# Designing a minibinder against a DUF1579 domain-containing protein

Target, a DUF1579 domain-containing protein from Micrococcales: MADEHTLLQAFVGDWSAEGTARGVDLAGTPWRSIHSARWHSGKQFVVQDERANGPFDTMSFLGWDQERSTYFSWSIENHGYNREYLLTRDSDTWTFTGDQERATVTFSEDGRTQTHHWEFRPDGEWITLCDRVARRVD

Starting minibinder, the first template: GLSEEEREDEVLRRVIRKFRRFAREYARENGGSLSSISSSEELEAAIEELAAFAVAAFQRKYGSVPEPLAFALVAIAKALLQ

Modelled complex:
């Protein structure tokens, strides 16, 4: 059994996130959410339930694909869209890479803060869409 | 010249304007399904329907819908139905 999946423990917990989605009115739209991330039965995959203002609700799965030797993320949201990401890690930074989007999640040294940065490339060049900070709730 | 942030803002502005156009056309063409909003529950359902349509239309046009832009589409749908 590969040990790579155990590093996903960094996401596990309850989090309160806030930030701004750029571009709706250029001053930004507040994006506030609560996250519940837990190990699925058997502790091989993490399941995250994100509930945001809007309402905008996302269920995500994070895992290690042994055959491909890579992490992945799969998500669904309450307006009928699903997303698949290649997930890579470099130290405390995790990168979610999709076809036209990518996000980084950087964990603080104490593991209690995630810093999110989201980018999009509609015309081939990356532009910033969103920055958020998630803080672990005790 | 424009700063990098200003250029990024202009690109995002164009993308969001296209979303608003798609959402308005959907609402106009489907007025019957959205025409009788008499409660907050009906308003929420109409917002969700319009947002789902806009997300699907964007996906067909551009191949994917970044999560922050999908979040922004919900805000646009609310604005169009107020």

Everything said here about binding, structures and outcomes alike, comes from computation and not from measurement.

## Across the three helices

The first mutant paired alanine 51 to tyrosine, on helix 2, with proline 68 to leucine, on helix 3. Together they were predicted to be very harmful, so the template stayed as it was. Ala51 had packed on the target's His79, and Pro68 on its Trp31, Trp118, Leu129 and Cys130. The mutant's modelled placement was too uncertain to read new contacts, so the contacts can't say which swap did the damage.

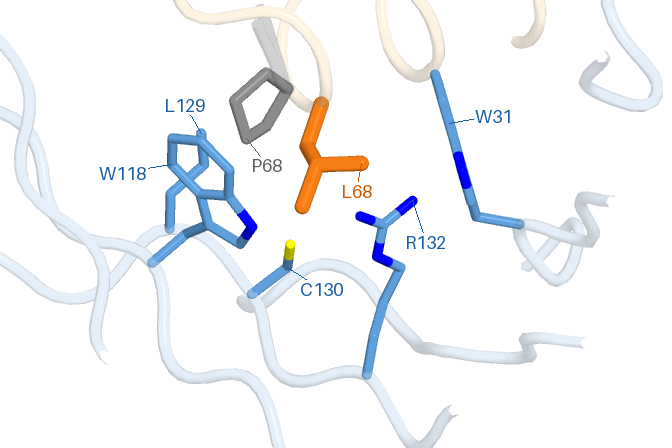
Proline 68 to leucine near target residues Trp31, Trp118, Leu129, Cys130 and Arg132, with the old side chain gray, the new one orange and the target blue. Each close-up shows one of several predicted models, with close polar atoms joined by dashes; the text counts only contacts that most of the models share.

Next came isoleucine 16 to glutamate on helix 1 and glutamine 59 to methionine on helix 2. This pair was predicted to be harmless, with no clear gain, and wasn't carried forward. Ile16 had packed on the target's Gly23 and Val24; Glu16 instead sat near Asp25, a like charge. Met59 still packed on Tyr81, as Gln59 had. Perhaps the site tolerated Glu16 because Ile16 lay against little hydrophobic surface.

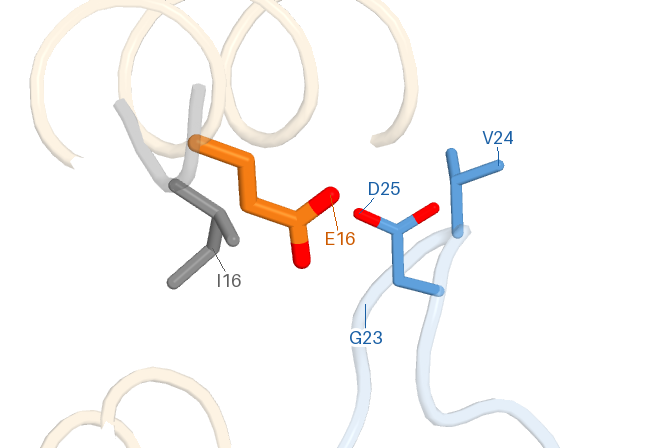
Isoleucine 16 to glutamate, with target residues Gly23, Val24 and Asp25.

Another helix 1 mutant joined glutamate 5 to phenylalanine with isoleucine 16 to serine. Predicted affinity decreased, and the template was kept. Glu5 had made no steady contact with the target, while Ile16 had its packing on Gly23 and Val24. No reliable contacts could be read for the mutant. Since glutamate at 16 had been harmless, losing the isoleucine is not an obvious cause, and the drop stays unexplained.

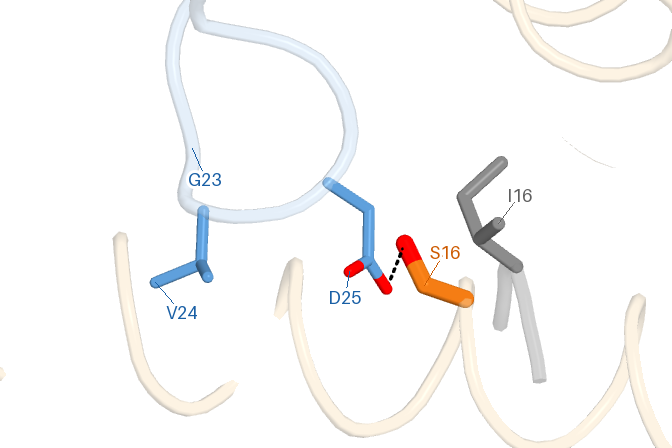
Isoleucine 16 to serine, with target residues Gly23, Val24 and Asp25.

## Along helix 3

Phenylalanine 71 to tyrosine was combined with lysine 78 to glutamine. The pair was predicted to be severely harmful and was dropped. In the template, Phe71 filled a largely hydrophobic patch of the target, touching Ala21, Thr29, Pro30, Trp31, Asn53 and Phe56, while the Lys78 side chain hydrogen-bonded to the backbone of Gly54. The mutant gave no trustworthy contacts. Tyrosine's added hydroxyl may suit that greasy patch poorly, but the loss of Lys78 could also have contributed.

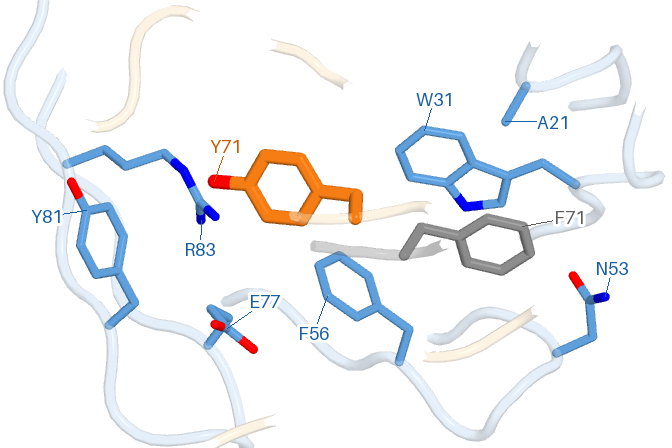
Phenylalanine 71 to tyrosine, laid onto the earlier design's pose, with target residues Ala21, Trp31, Asn53, Phe56, Glu77, Tyr81 and Arg83.

Valine 55 to isoleucine, on helix 2, was tried with leucine 69 to glutamate, on helix 3. Predicted affinity decreased sharply, leaving the template unchanged. Val55 had packed on the target's Tyr81, and Leu69 on Phe120 and Leu129. The new contacts could not be read with confidence. Putting a negative charge against Phe120 and Leu129 is the likelier fault, since the swap at 55 only enlarges a hydrophobic side chain slightly.

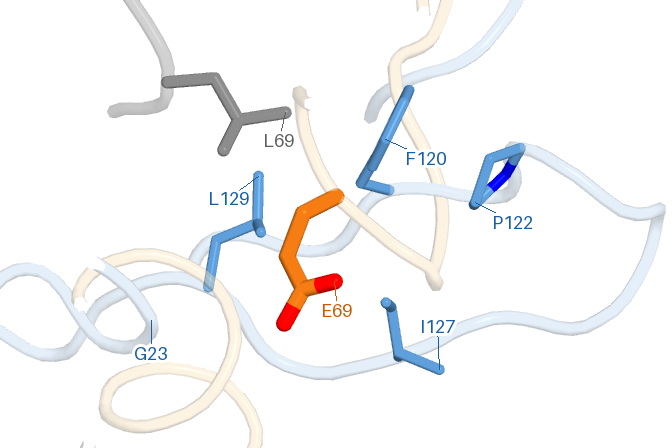
Leucine 69 to glutamate, laid onto the earlier design's pose, with target residues Gly23, Phe120, Pro122, Ile127 and Leu129.

The next mutant carried alanine 75 to glutamine and lysine 78 to arginine, both towards the end of helix 3. It was predicted to be helpful, and both swaps entered the template. Ala75 had made no steady contact; Gln75 packed on the target's Thr29, and its side chain hydrogen-bonded to the backbone of Asn53. Arg78 kept the lysine's hydrogen bond to the backbone of Gly54. The new polar contacts at 75 probably helped, though the two swaps were not separated.

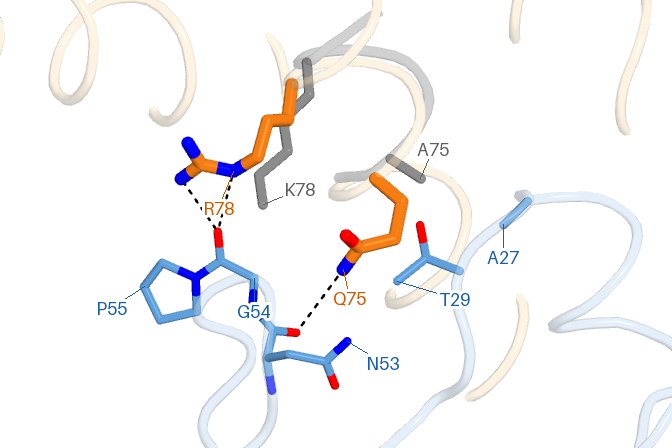
Alanine 75 to glutamine and lysine 78 to arginine, with target residues Ala27, Thr29, Asn53, Gly54 and Pro55.

## Helix 1 and its neighbours

On helix 1, aspartate 9 to tryptophan was made together with leucine 12 to proline. The mutant was predicted to be harmful, so neither swap was kept. Asp9 had formed a salt bridge with the target's Arg22; Trp9 packed on Arg22, Gly23 and Leu129 instead. At position 12, packing moved from Leu26 to Ile127. Losing the charge pair may have cost more than the tryptophan's packing returned, and proline is generally a poor fit inside a helix.

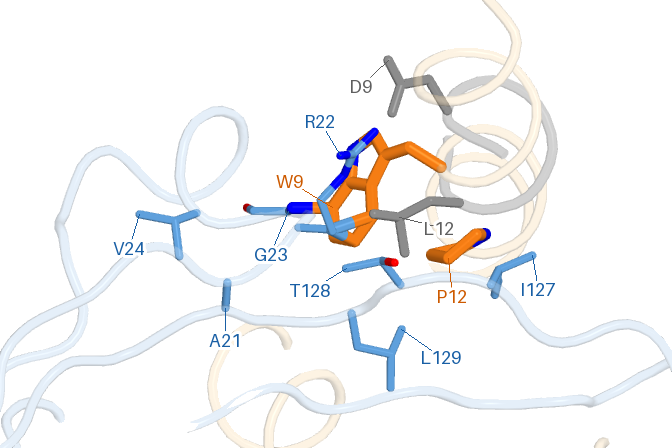
Aspartate 9 to tryptophan and leucine 12 to proline, with target residues Ala21, Arg22, Gly23, Val24, Ile127, Thr128 and Leu129.

Glutamate 8 to aspartate, on helix 1, was paired with valine 74 to glutamine, on helix 3. Predicted affinity decreased by a large margin, and the template stood. Glu8 had paired with the target's Arg22 and packed on Ile127, while Val74 had packed on Gly54 and His79. No dependable contacts emerged for the mutant. Aspartate keeps the charge but is shorter, so it may reach Arg22 less well; the polar glutamine at 74 is equally open to suspicion.

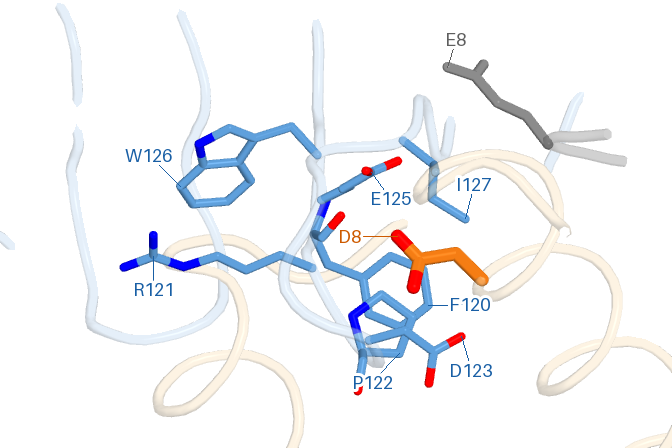
Glutamate 8 to aspartate, laid onto the earlier design's pose, with target residues Phe120, Arg121, Pro122, Asp123, Glu125, Trp126 and Ile127.

Valine 15 to methionine, on helix 1, was then combined with valine 55 to isoleucine, the helix 2 swap seen earlier beside glutamate 69. This time the mutant was predicted to be helpful, and both changes were carried forward. Val15 had made only marginal contact with the target's Phe120, whereas Met15 packed on Phe120 and Pro122. Ile55 kept Tyr81 and added His79. Larger hydrophobic side chains plausibly covered more of the target here, though the share owed to each is unknown.

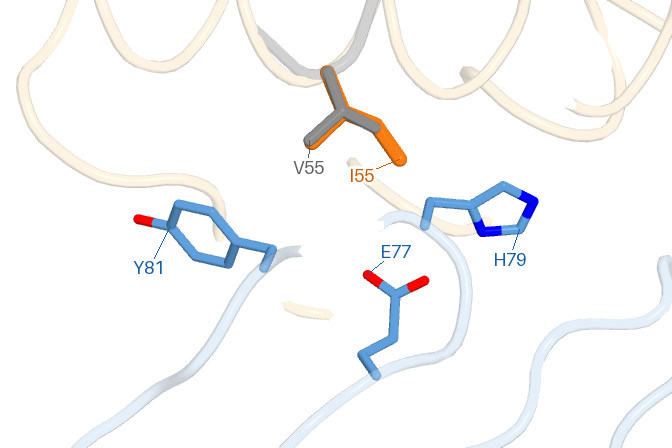
Valine 55 to isoleucine, with target residues Glu77, His79 and Tyr81.

## Helix 2 and the hydrophobic faces

Two helix 2 swaps, phenylalanine 58 to tyrosine and tyrosine 62 to lysine, made the next mutant. They were predicted to be very harmful together and were discarded. Phe58's packing on the target's Phe120 shrank to slight contact with Phe120 and Pro122. Tyr62 had packed on Pro122 while its backbone hydrogen-bonded to Gln100; Lys62 was left with a side-chain hydrogen bond to the backbone of Pro122. Nearby, Leu69 lost Phe120 and Leu129. Less hydrophobic packing is a reasonable explanation for the drop.

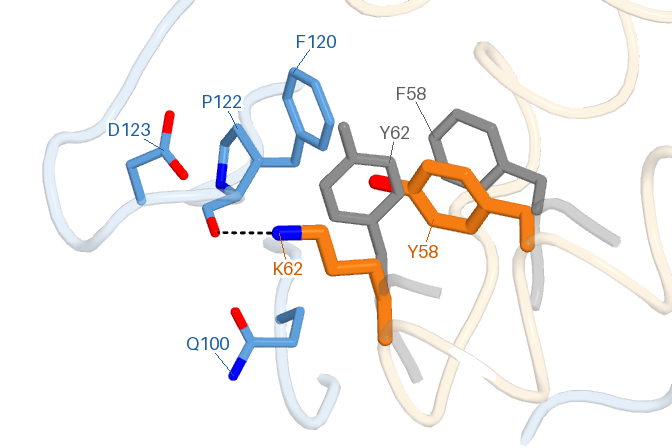
Tyrosine 62 to lysine and phenylalanine 58 to tyrosine, with target residues Gln100, Phe120, Pro122 and Asp123.

Back on helix 3, alanine 70 to isoleucine accompanied phenylalanine 71 to leucine. Predicted affinity decreased greatly, and the template was retained. Ile70 kept Ala70's packing on the target's Phe56 and added His79. Leu71 held on to Trp31 and Phe56 and gained Thr29, but lost Val24, Pro30 and Asn53. New salt bridges elsewhere did not make up the difference. Leucine lacks the aromatic ring, which may matter here, although crowding from Ile70 can't be excluded.

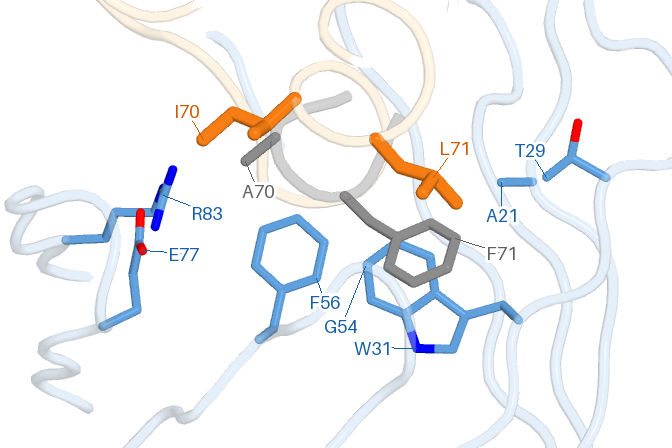
Phenylalanine 71 to leucine and alanine 70 to isoleucine, with target residues Ala21, Thr29, Trp31, Gly54, Phe56, Glu77 and Arg83.

Leucine 12 to phenylalanine, on helix 1, and alanine 52 to leucine, on helix 2, came next. They were predicted to be harmful as a pair and went no further. Phe12 kept the target contacts of Leu12, with Arg22, Ile127 and Leu129, and added Gly23. Leu52 packed on Phe56 and His79, where Ala52 had made only faint contact with His79. However, Ala51 and Ile55 both lost His79, so the added bulk may have disturbed its surroundings.

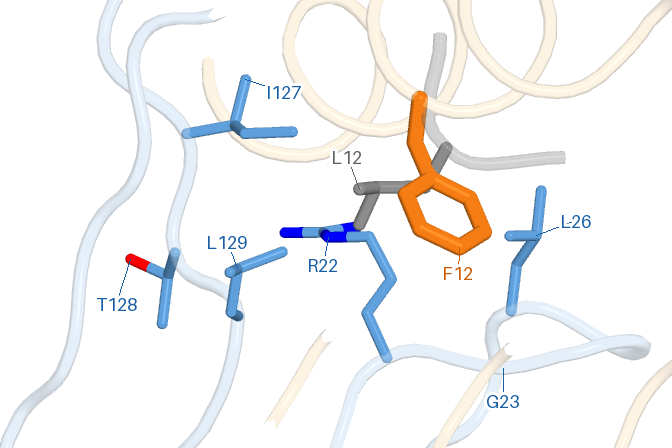
Leucine 12 to phenylalanine, with target residues Arg22, Gly23, Leu26, Ile127, Thr128 and Leu129.

Glutamate 8 to serine was tested with tyrosine 62 to asparagine. The mutant was predicted to be harmful, and the template did not change. Ser8 kept the packing on the target's Ile127 and the side-chain hydrogen bond to the backbone of Thr128, but lost the salt bridge with Arg22. Asn62 kept its backbone hydrogen bond to Gln100 and lost the packing on Pro122. Either loss, of charge pairing or of packing, could account for the decline.

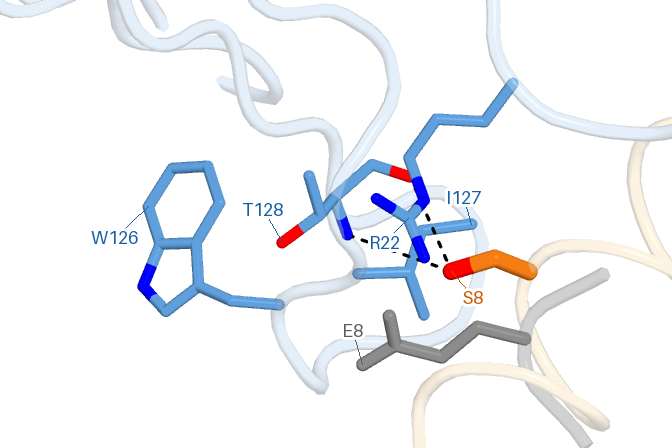
Glutamate 8 to serine, with target residues Arg22, Trp126, Ile127 and Thr128.

Isoleucine 55 back to valine was joined by proline 68 to threonine. This was predicted to be severely harmful, and neither swap was adopted. Val55 kept the target's Tyr81 but lost His79. Thr68 kept Leu129 and Cys130 and hydrogen-bonded to Arg132, yet lost both Trp31 and Trp118. Earlier templates had carried valine 55, so the swap at 68 probably did most of the harm, perhaps by trading hydrophobic packing for a polar contact.

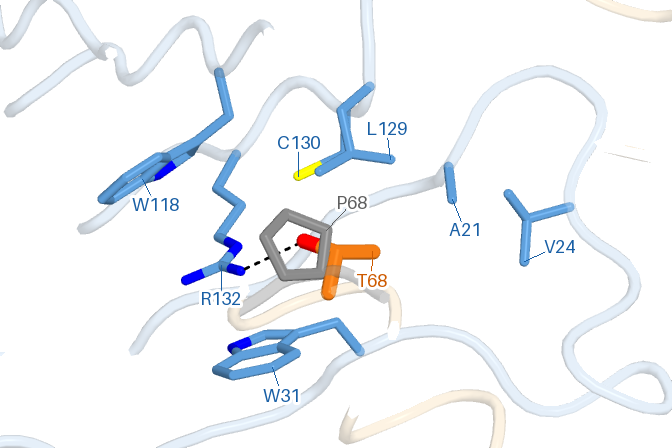
Proline 68 to threonine, with target residues Ala21, Val24, Trp31, Trp118, Leu129, Cys130 and Arg132.

## Residue 67 and the periphery

Alanine 27 to isoleucine, on helix 1, was combined with glutamate 67 to glutamine, at the start of helix 3. The mutant was predicted to be helpful, and both swaps joined the template. Residue 67 packed on the target's Trp31, Phe56, Arg83 and Trp118 before and after. Glu67, however, had sat near the like charge of Glu50, whereas Gln67 hydrogen-bonded to Glu50 and Thr58. Removing that repulsion probably helped; residue 27 made no steady contact in either form.

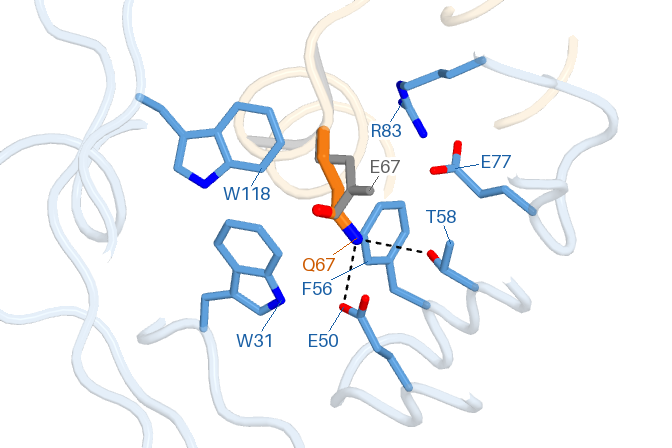
Glutamate 67 to glutamine, with target residues Trp31, Glu50, Phe56, Thr58, Glu77, Arg83 and Trp118.

The last mutant held arginine 21 to glutamate, on helix 1, and alanine 51 to serine, on helix 2. It was predicted to be harmless, matching the template without improving on it, and was not carried forward. Residue 21 made no steady contact with either side chain, and Ser51 packed on the target's His79 just as Ala51 had. So small a change at 51 left the contact intact.

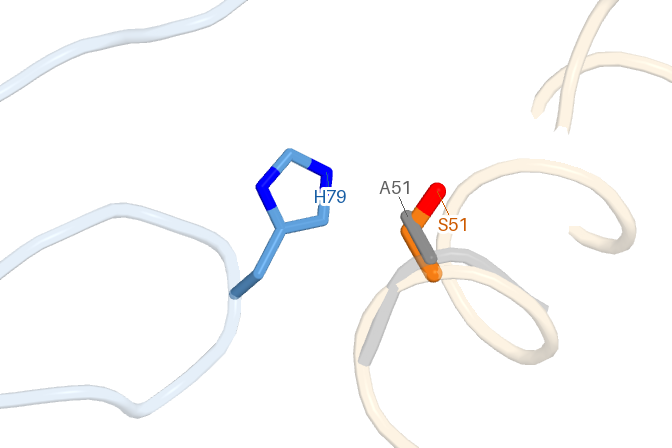
Alanine 51 to serine, with target residue His79.

The overall best was therefore the template carrying methionine 15, isoleucine 27, isoleucine 55, glutamine 67, glutamine 75 and arginine 78, with a predicted affinity far above the start's.

Final design: GLSEEEREDEVLRRMIRKFRRFAREYIRENGGSLSSISSSEELEAAIEELAAFAIAAFQRKYGSVPQPLAFALVQIARALLQ

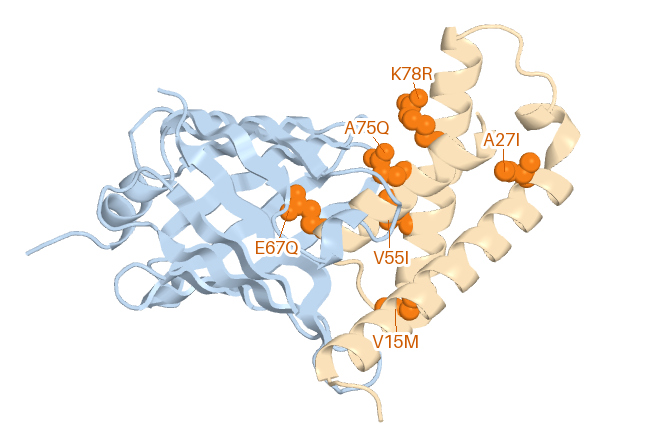
The whole final complex, with the target pale blue, the binder pale orange and the side chains that differ from the start shown as orange spheres.

## What this target wants from a binder

The predictions favor a hydrophobic helix 3 as the heart of the interface. Position 71 wants phenylalanine against the target's Trp31 and Phe56: mutants with tyrosine or leucine there both fell far, though each carried a second swap. Proline is favored at 68, beside Trp31, Trp118, Leu129 and Cys130, since leucine and threonine both came with large losses. Position 69 should stay hydrophobic against Phe120 and Leu129; glutamate is best avoided.

Around that core, neutral polar side chains have a place. Glutamine at 67 suits Glu50 better than a like-charged glutamate appears to. Glutamine at 75 and arginine at 78 can reach the backbone of Asn53 and Gly54, although they were only tested together.

On helix 2, the predictions favor isoleucine at 55, a small residue at 51 near His79, and the aromatic residues Phe58 and Tyr62 near Phe120 and Pro122. On helix 1, they favor acidic residues at 8 and 9 facing Arg22, with glutamate at 8, as well as leucine at 12 and methionine at 15. The support for these helix 1 and helix 2 choices is less certain, because every swap was tested alongside another.

What to avoid is charge or extra polarity against the hydrophobic patches, negative charge beside Glu50, and loss of the acidic partners of Arg22. Added bulk is no safe bet either: it accompanied a gain at 15 and 55, but a loss at 12 and 52.